# Tuning a minibinder against an anti-sigma factor antagonist

The target was an anti-sigma factor antagonist from Pseudomonadota, possibly a single domain of the full protein.

Target sequence: MMQVDVRDDAGIVLIEPTGDIDGKTAPDFQDQVLVRVQPGARIVLNLARVPFMSSAGLRSMLLIYREAKSRGAKVVLAQVNKDIRGSMSATGFLSFFVVCDSVQDGMREAGG

Starting binder, 90 residues long: SFAEELAEAREEKEIEFRDRLLPLLDEAEKHIAKKNKNDDDFREADRALLDIFRRALKQYRESGVEDEKERDKVLKKAQKDIKDLLKRLE

Backbone model:
């Protein structure tokens, strides 16, 4: 199972997974994020401790995006490393999310 | 505006295309994971899958939003490329 830390900071939910997001871990990662995607939710997904995201991870991100859009929730990504950013850019996922360089910027964007 | 409405329609069609393609990649990734015992081999094979996805998305975008026949051809080619990749990994 994958380590996912979650805390609430001023009405914004900060979600911080640790480890690779691949076919083994993506279902658990996905479920832990989706339970927080409630109507009107403001979420920062901090990927600082995620070194690699596979195609299964990208599928999870699509499901998260669709659920957030459906419920009027907002999911902002923070600290996406070069490799994951490249994969998201190459596959067209980067345009689905606001991506911030820091958690502080992410919190500001999500709360905005 | 008309430009904003067109952009939203394009986004929705790309999401639908991804909905059709990503399950195929997920199934392929399961086969790759079963065949590859270490992370480096798995990551290399998964990167090849993502290259197929990237090429398919590029071809989809070139086909135009309204041309369902061309989008179906792109999906069929992606399925063939995935099948060929899986054969090379056997």
């Amino acid at each position: 199972m994958m380590q996912v830390d979650v805390r609430d900071d001023a009405g914004i939910v900060l979600i911080e997974p640790t480890g690779d997001i691949d076919g083994k871990t993506a279902p658990d990662f996905q479920d832990q994020v989706l339970v927080r995607v409630q109507p009107g939710a403001r979420i920062v997904l901090n990927l600082a401790r995620v070194p690699f995201m596979s195609s299964a991870g990208l599928r999870s991100m699509l499901l998260i995006y669709r659920e957030a859009k459906s419920r009027g929730a907002k999911v902002v990504l923070a600290q996406v490393n070069k490799d994951i950013r490249g994969s998201m850019s190459a596959t067209g996922f980067l345009s689905f999310f606001v991506v911030c360089d820091s958690v502080q910027d992410g919190m500001r964007e999500a709360g905005g | 505006s008309f430009a904003e409405e067109l952009a939203e329609a394009r986004e929705e069609k790309e999401i639908e295309f991804r909905d059709r393609l990503l399950p195929l990649l997920d199934e392929a990734e399961k086969h790759i994971a079963k065949k590859n015992k270490n992370d480096d081999d798995f990551r290399e094979a998964d990167r090849a899958l993502l290259d197929i996805f990237r090429r398919a998305l590029k071809q989809y975008r070139e086909s135009g939003v309204e041309d369902e026949k061309e989008r179906d051809k792109v999906l069929k080619k992606a399925q063939k490329d995935i099948k060929d990749l899986l054969k090379r990994l056997e």

The site on the target combined a hydrophobic surface (Leu58, Leu62, Phe93, Phe96) with basic residues (Arg59, Arg66, Lys69). It also included Asp20, Ala90 to Gly92, and a loop carrying Phe52 and Ser54 into a helix that began at Ser55. The binder met it with its first two helices.

All structures and outcomes were computed, not measured. Each variant was made from, and compared with, the best design so far, called the template.

## 1. Glutamate 29 to histidine, aspartate 46 to tyrosine, leucine 50 to asparagine

On binder helix 1, Glu29 hydrogen-bonded to target Ser54, Ser55 and the backbone of Gly23 and Ala56. On helix 2, Asp46 lay against target Phe52 and Ser54, and Leu50 against Ser55 and Leu58. Introduced together, these mutations were a large setback for predicted binding. The variant could not be placed reliably on the target, perhaps because polar and hydrophobic contacts were disturbed at once.

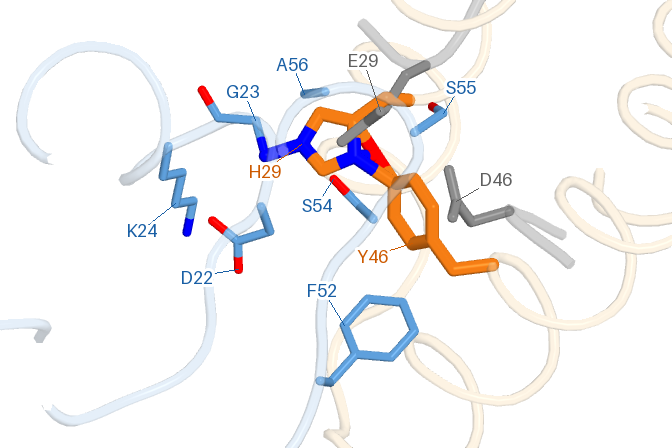
Glutamate 29 to histidine and aspartate 46 to tyrosine near target Phe52, Ser54 and Ser55, with old side chains gray, new ones orange and target residues blue. Each close-up shows one of several predicted models, with close polar atoms joined by dashes; the description keeps to bonds found in a majority of the models.

## 2. Leucine 22 to tyrosine, glutamate 29 to glycine

Binder Leu22, on helix 1, sat among target Arg59, Leu62 and Phe93, while Glu29 bonded to the target serines. With this variant adopted, the binder was predicted to bind more loosely. No dependable binding geometry emerged. Tyrosine may have crowded its neighbours, and glycine had no side chain to bond with.

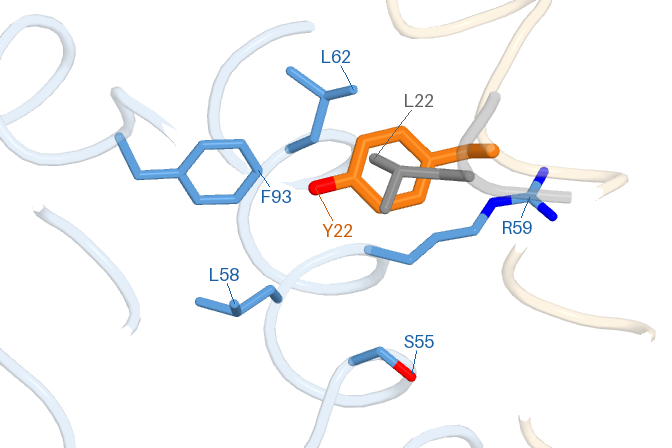
Leucine 22 to tyrosine among target Arg59, Leu62 and Phe93.

## 3. Leucine 25 to phenylalanine, glutamate 29 to arginine

Leu25 on binder helix 1 touched target Ser55, a hydrogen-bond partner of Glu29. Predicted affinity after these mutations stood far below the template's. The binder's position became uncertain, possibly because the larger side chains fitted poorly around Ser55.

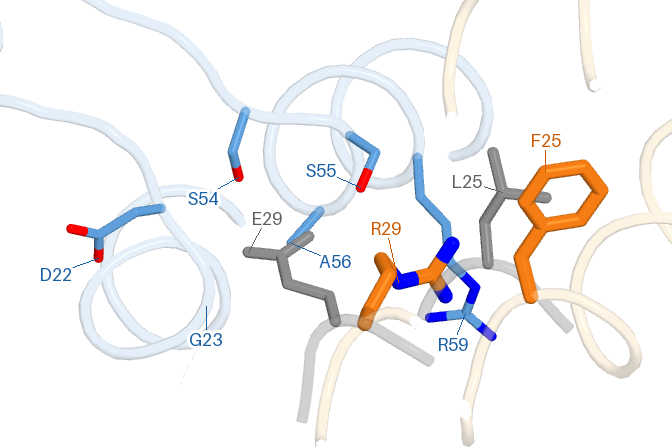
Glutamate 29 to arginine and leucine 25 to phenylalanine near target Ser54, Ser55 and Ala56.

## 4. Arginine 43 to methionine, phenylalanine 53 to tryptophan, arginine 54 to tyrosine

On binder helix 2, Arg43 formed a salt bridge with target Asp20 and touched Phe52. Binder Phe53 covered target Thr91 and Phe93, and binder Arg54 met Ala90. Carrying these mutations, the binder formed a much weaker modelled interaction than the template. Its contacts could not be assigned; losing the charge pair or adding aromatic bulk could have been responsible.

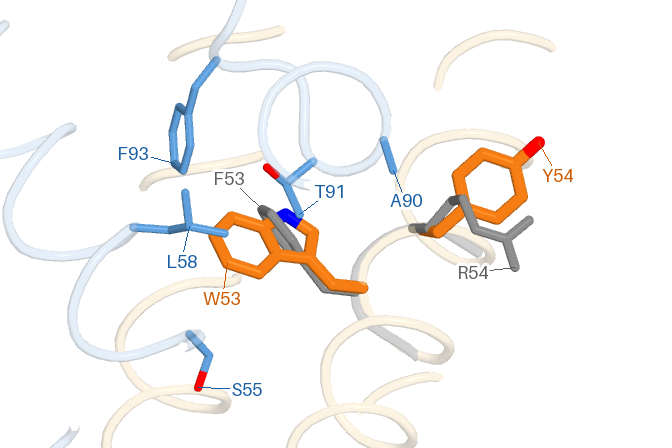
Phenylalanine 53 to tryptophan and arginine 54 to tyrosine beside target Ala90, Thr91 and Phe93.

## 5. Leucine 22 to isoleucine

Binder Leu22 contacted target Arg59, Leu62 and Phe93. Once isoleucine was introduced, the predicted interaction weakened. Ile22 kept Arg59 and Phe93 but lost Leu62. Isoleucine branches closer to the backbone, so shape probably mattered more here than hydrophobicity.

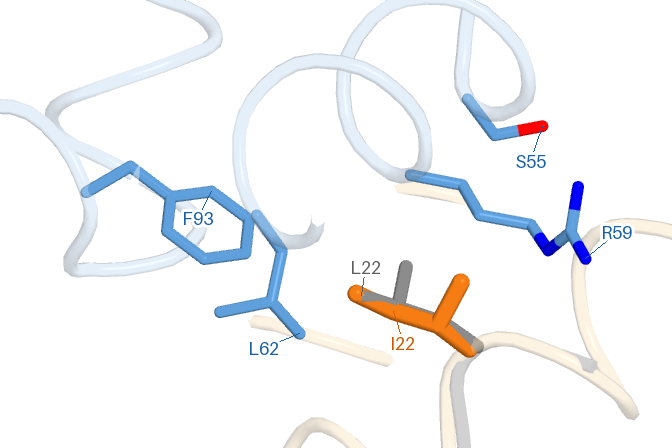
Leucine 22 to isoleucine with target Arg59, Leu62 and Phe93.

## 6. Glutamate 29 to aspartate, arginine 43 to tryptophan

Binder Glu29 bonded around target Ser55, and binder Arg43 paired with target Asp20. In this binder, the mutations were a major setback for computed binding. No trustworthy arrangement of the complex was found. Aspartate may have been too short despite keeping the charge, and tryptophan could not form the salt bridge.

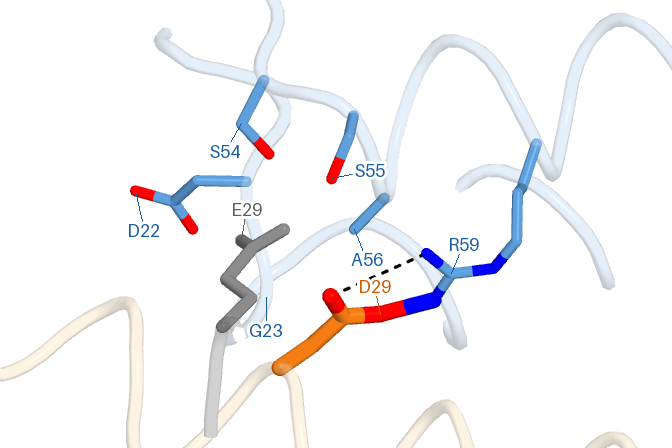
Glutamate 29 to aspartate near target Gly23, Ser54 and Ser55.

## 7. Arginine 18 to glutamine, phenylalanine 53 to methionine, arginine 71 to alanine

Arg18 on binder helix 1 hydrogen-bonded to the backbone of target Thr91 and Gly92 and lay across Gly92, Phe93 and Phe96. Binder Phe53 touched Thr91 and Phe93, whereas Arg71, on helix 3, made no lasting target contact. With these mutations adopted, the binder was expected to bind about as before, and the template was retained.

Gln18 kept the Thr91 bond and Phe93 contact, and binder Met53 preserved phenylalanine's partners. Binder Glu11 gained target Phe96, while binder Leu25 lost Ser55. The replacements apparently did enough of the original work.

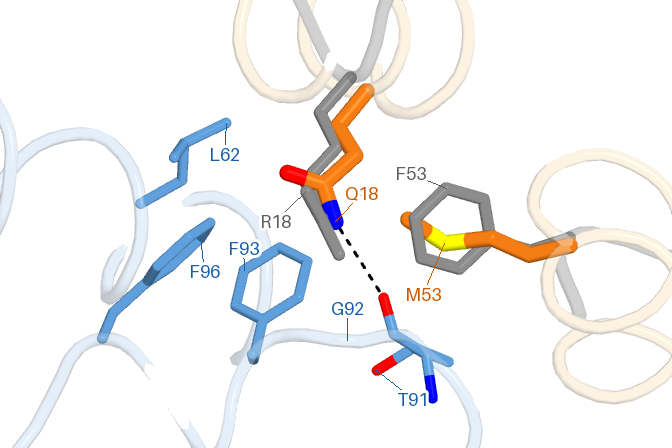
Arginine 18 to glutamine and phenylalanine 53 to methionine around target Thr91, Gly92 and Phe93.

## 8. Proline 23 to arginine, phenylalanine 53 to methionine

Pro23, within binder helix 1, only grazed target Arg59; binder Phe53 rested on Thr91 and Phe93. Predicted affinity after these mutations stood far above the template's, and this variant became the template.

Arg23 lay against target Arg59 despite their like charges, and binder Met53 touched Thr91. Binder Asp19 switched its salt bridge from target Arg66 to Arg59, and binder Leu22 gained Leu58. Removing a proline may have let the helix seat better. Methionine had brought no net gain in variant 7, but neither mutation was tested alone.

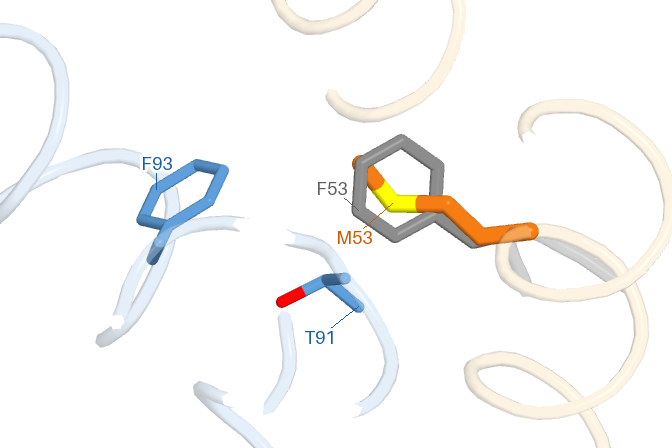
Phenylalanine 53 to methionine beside target Thr91 and Phe93.

## 9. Isoleucine 15 to alanine, leucine 57 to methionine

Ile15 on binder helix 1 nestled among target Leu62, Tyr65, Arg66 and Phe96, and Leu57 on helix 2 touched target Thr91. With both mutations, the binder formed a far weaker predicted interaction than the template. Ala15 merely brushed Leu62, as Met57 did Thr91, although binder Leu22 picked up Leu62. Alanine probably left hydrophobic surface uncovered, but its share of the loss was not isolated.

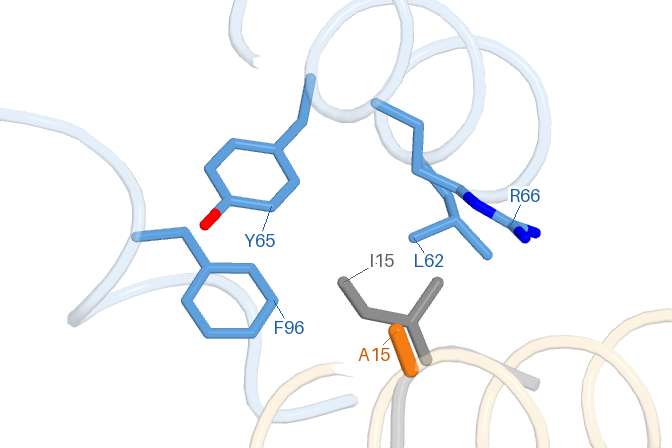
Isoleucine 15 to alanine among target Leu62, Tyr65, Arg66 and Phe96.

## 10. Glutamate 12 to arginine

In the template, Glu12 on helix 1 formed a salt bridge with target Arg66. Once arginine was introduced, the modelled interaction persisted essentially unaltered, and the mutation was not kept. Arg12 found no stable partner. The bridge seemingly contributed little, as is common for charge pairs exposed to water.

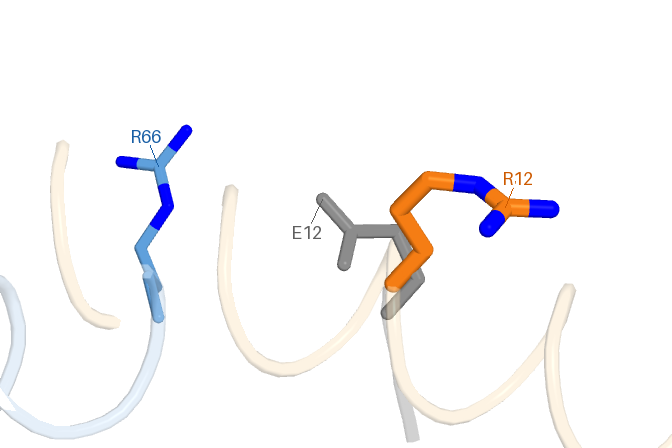
Glutamate 12 to arginine near target Arg66.

## 11. Leucine 57 to glutamate

Binder Leu57 rested against target Thr91. Introduced here, glutamate was a setback for predicted binding. Glu57 still touched Thr91, so the contacts alone did not explain the result. Partly burying a charge may have carried a cost.

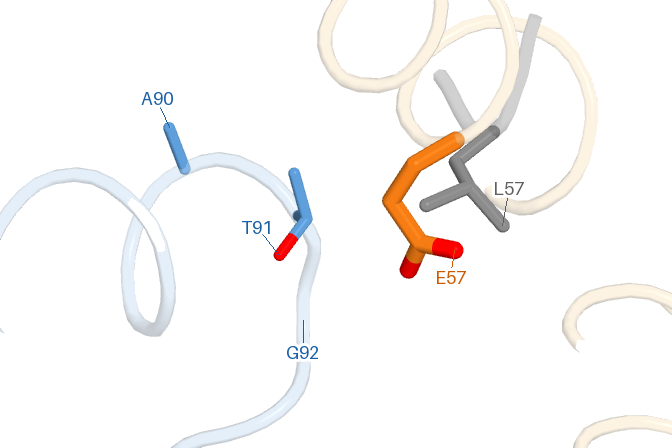
Leucine 57 to glutamate beside target Ala90, Thr91 and Gly92.

## 12. Glutamate 8 to aspartate, phenylalanine 42 to glycine, leucine 49 to arginine

Glu8 on binder helix 1 had no regular target partner. On helix 2, Phe42 lay against target Asp22, Phe52 and Ser54, and Leu49 skimmed target Ser55. With this variant adopted, the binder was predicted to bind far more loosely. Its placement was unreliable. Glycine removed an aromatic contact and may have destabilised the helix, though the other mutations could have contributed.

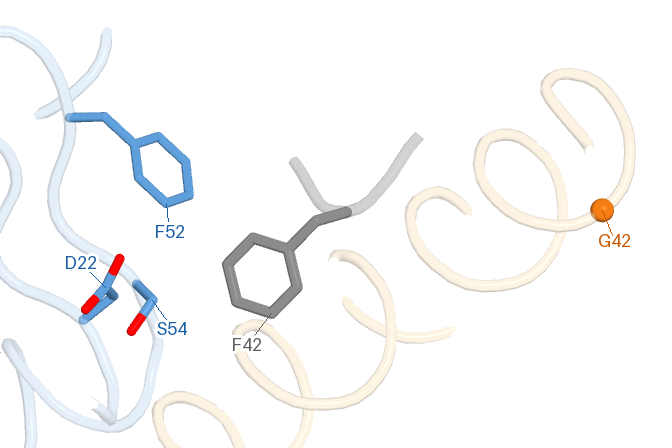
Phenylalanine 42 to glycine, overlaid on the template's pose, near target Asp22, Phe52 and Ser54.

## 13. Aspartate 26 to asparagine

Asp26 on binder helix 1 had initially paired with target Arg59, but in the current template it hardly reached Arg59 or Ala56. Computed affinity after the mutation stood above the template's, and Asn26 was carried forward.

Asn26 hydrogen-bonded to target Ser55 and the Ala56 backbone, and rested against Ala56. An amide can both donate and accept hydrogen bonds, which likely suited this spot better than a poorly paired charge.

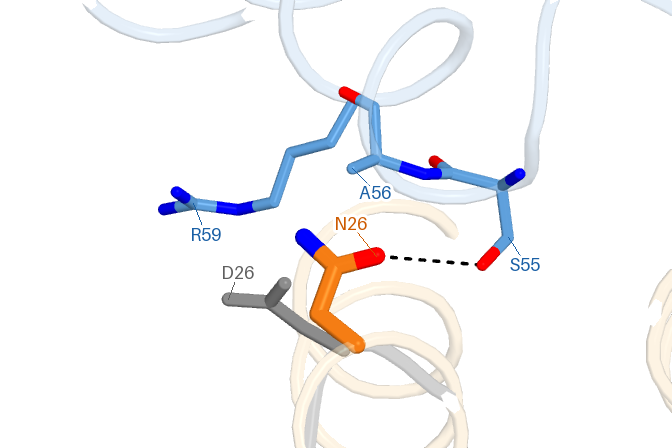
Aspartate 26 to asparagine with target Ser55, Ala56 and Arg59.

## 14. Leucine 22 to aspartate, phenylalanine 42 to leucine, methionine 53 to glutamine

Binder Leu22 touched target Leu58, Arg59 and Phe93; binder Phe42 covered Phe52 and Ser54; binder Met53 met Thr91. Carrying these mutations, the binder formed a much weaker predicted interaction than the template.

Binder Asp22 retained only Arg59. Leu42 just grazed target Lys24, and Gln53 scarcely reached target Ser55 and Leu58. Salt bridges from binder Glu16 to target Arg66 and binder Asp19 to Arg59 disappeared, although binder Glu11 and Arg18 gained packing. Lost hydrophobic contact across both helices was the likely cause.

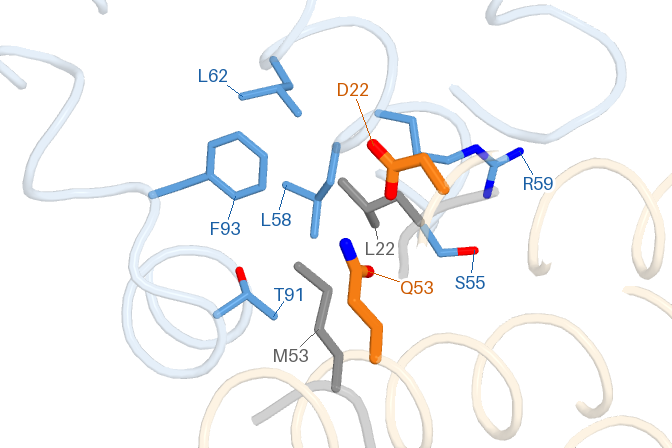
Leucine 22 to aspartate and methionine 53 to glutamine near target Leu58, Arg59, Thr91 and Phe93.

## 15. Leucine 22 to isoleucine, aspartate 46 to histidine, arginine 54 to lysine

Binder Leu22 contacted target Leu58, Arg59 and Phe93. Binder Asp46 touched Phe52 and Ser54 and hydrogen-bonded to Ser55, while binder Arg54 met Ala90. Once the mutations were introduced, the predicted interaction strengthened, and the variant became the template.

Ile22 touched target Ser55, Arg59 and Phe93. His46 stayed against Phe52 and Ser54 but bonded to the backbone of target Met53, and Lys54 kept Ala90. Binder Asn26 and Glu29 added contacts with Ser55. Binder Ile15 lost Leu62, Glu16 its bridge to Arg66, and Arg18 its bond to Thr91.

Isoleucine alone had been unfavourable in variant 5, so either its companions outweighed it or the altered template accommodated it. A better fit along the target loop was plausible, but no single mutation could be credited.

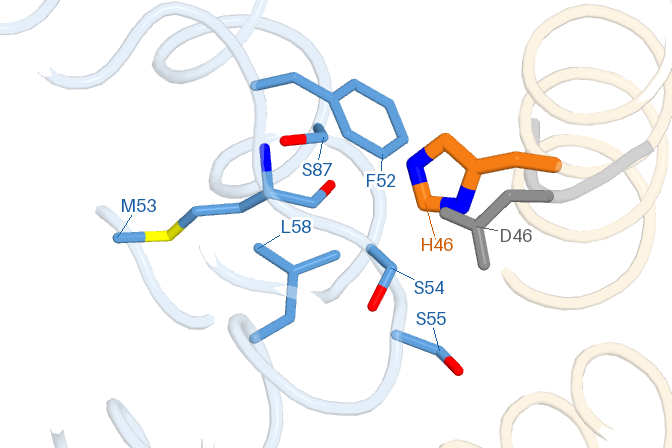
Aspartate 46 to histidine beside target Phe52, Met53 and Ser54.

## 16. Glutamate 29 to arginine

Binder Glu29 lay against target Ser55 and hydrogen-bonded to its side chain and backbone. Introduced alone, arginine was a large setback for predicted binding. The binder no longer had a well-defined position. A carboxylate suits the free backbone NH groups at the start of a helix, where a long cation probably could not substitute. This agreed with the losses in every earlier variant that replaced Glu29.

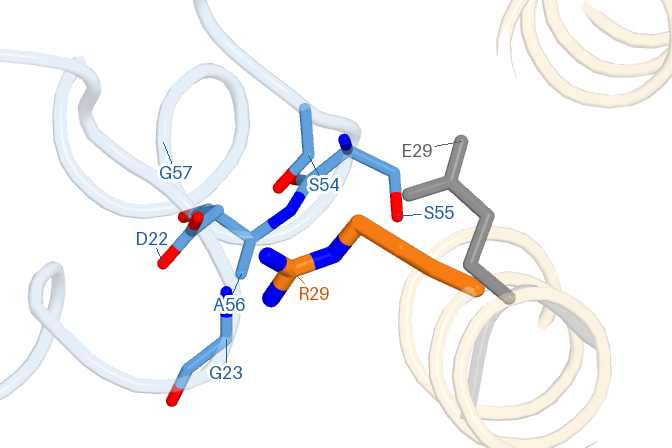
Glutamate 29 to arginine, overlaid on the template's pose, near target Ser54, Ser55 and Ala56.

## The resulting design

Variant 15 was the best overall, with a confidently modelled interface and far better predicted binding than the start. It carried leucine 22 to isoleucine, proline 23 to arginine, aspartate 26 to asparagine, aspartate 46 to histidine, phenylalanine 53 to methionine and arginine 54 to lysine.

Final sequence: SFAEELAEAREEKEIEFRDRLIRLLNEAEKHIAKKNKNDDDFREAHRALLDIMKRALKQYRESGVEDEKERDKVLKKAQKDIKDLLKRLE

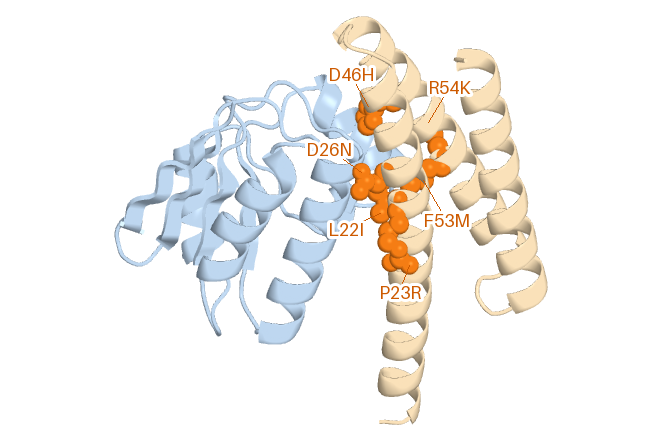
The whole final complex, with the target pale blue, the binder pale orange and side chains that differ from the start as orange spheres.

## What this target wanted from a binder

The predictions most clearly favoured hydrogen-bonding partners for the start of the target's Ser55 helix: glutamate at binder position 29 and asparagine at 26. They also favoured hydrophobic side chains at binder positions 15 and 22 against target Phe96 and Phe93, and at 53 and 57 against target Thr91. Around target Phe52, the preferred binder offered aromatic Phe42, hydrogen-bonding His46 and Arg43 paired with target Asp20. The evidence for most of these positions came from combined mutations, as did that for arginine over proline at binder position 23.

Binder positions 12, 18 and 71 appeared tolerant of the changes tried. The predictions argued against replacing Glu29 or putting an acid at 57 and, less directly, against shrinking 15 or 42 or making 22 and 53 polar.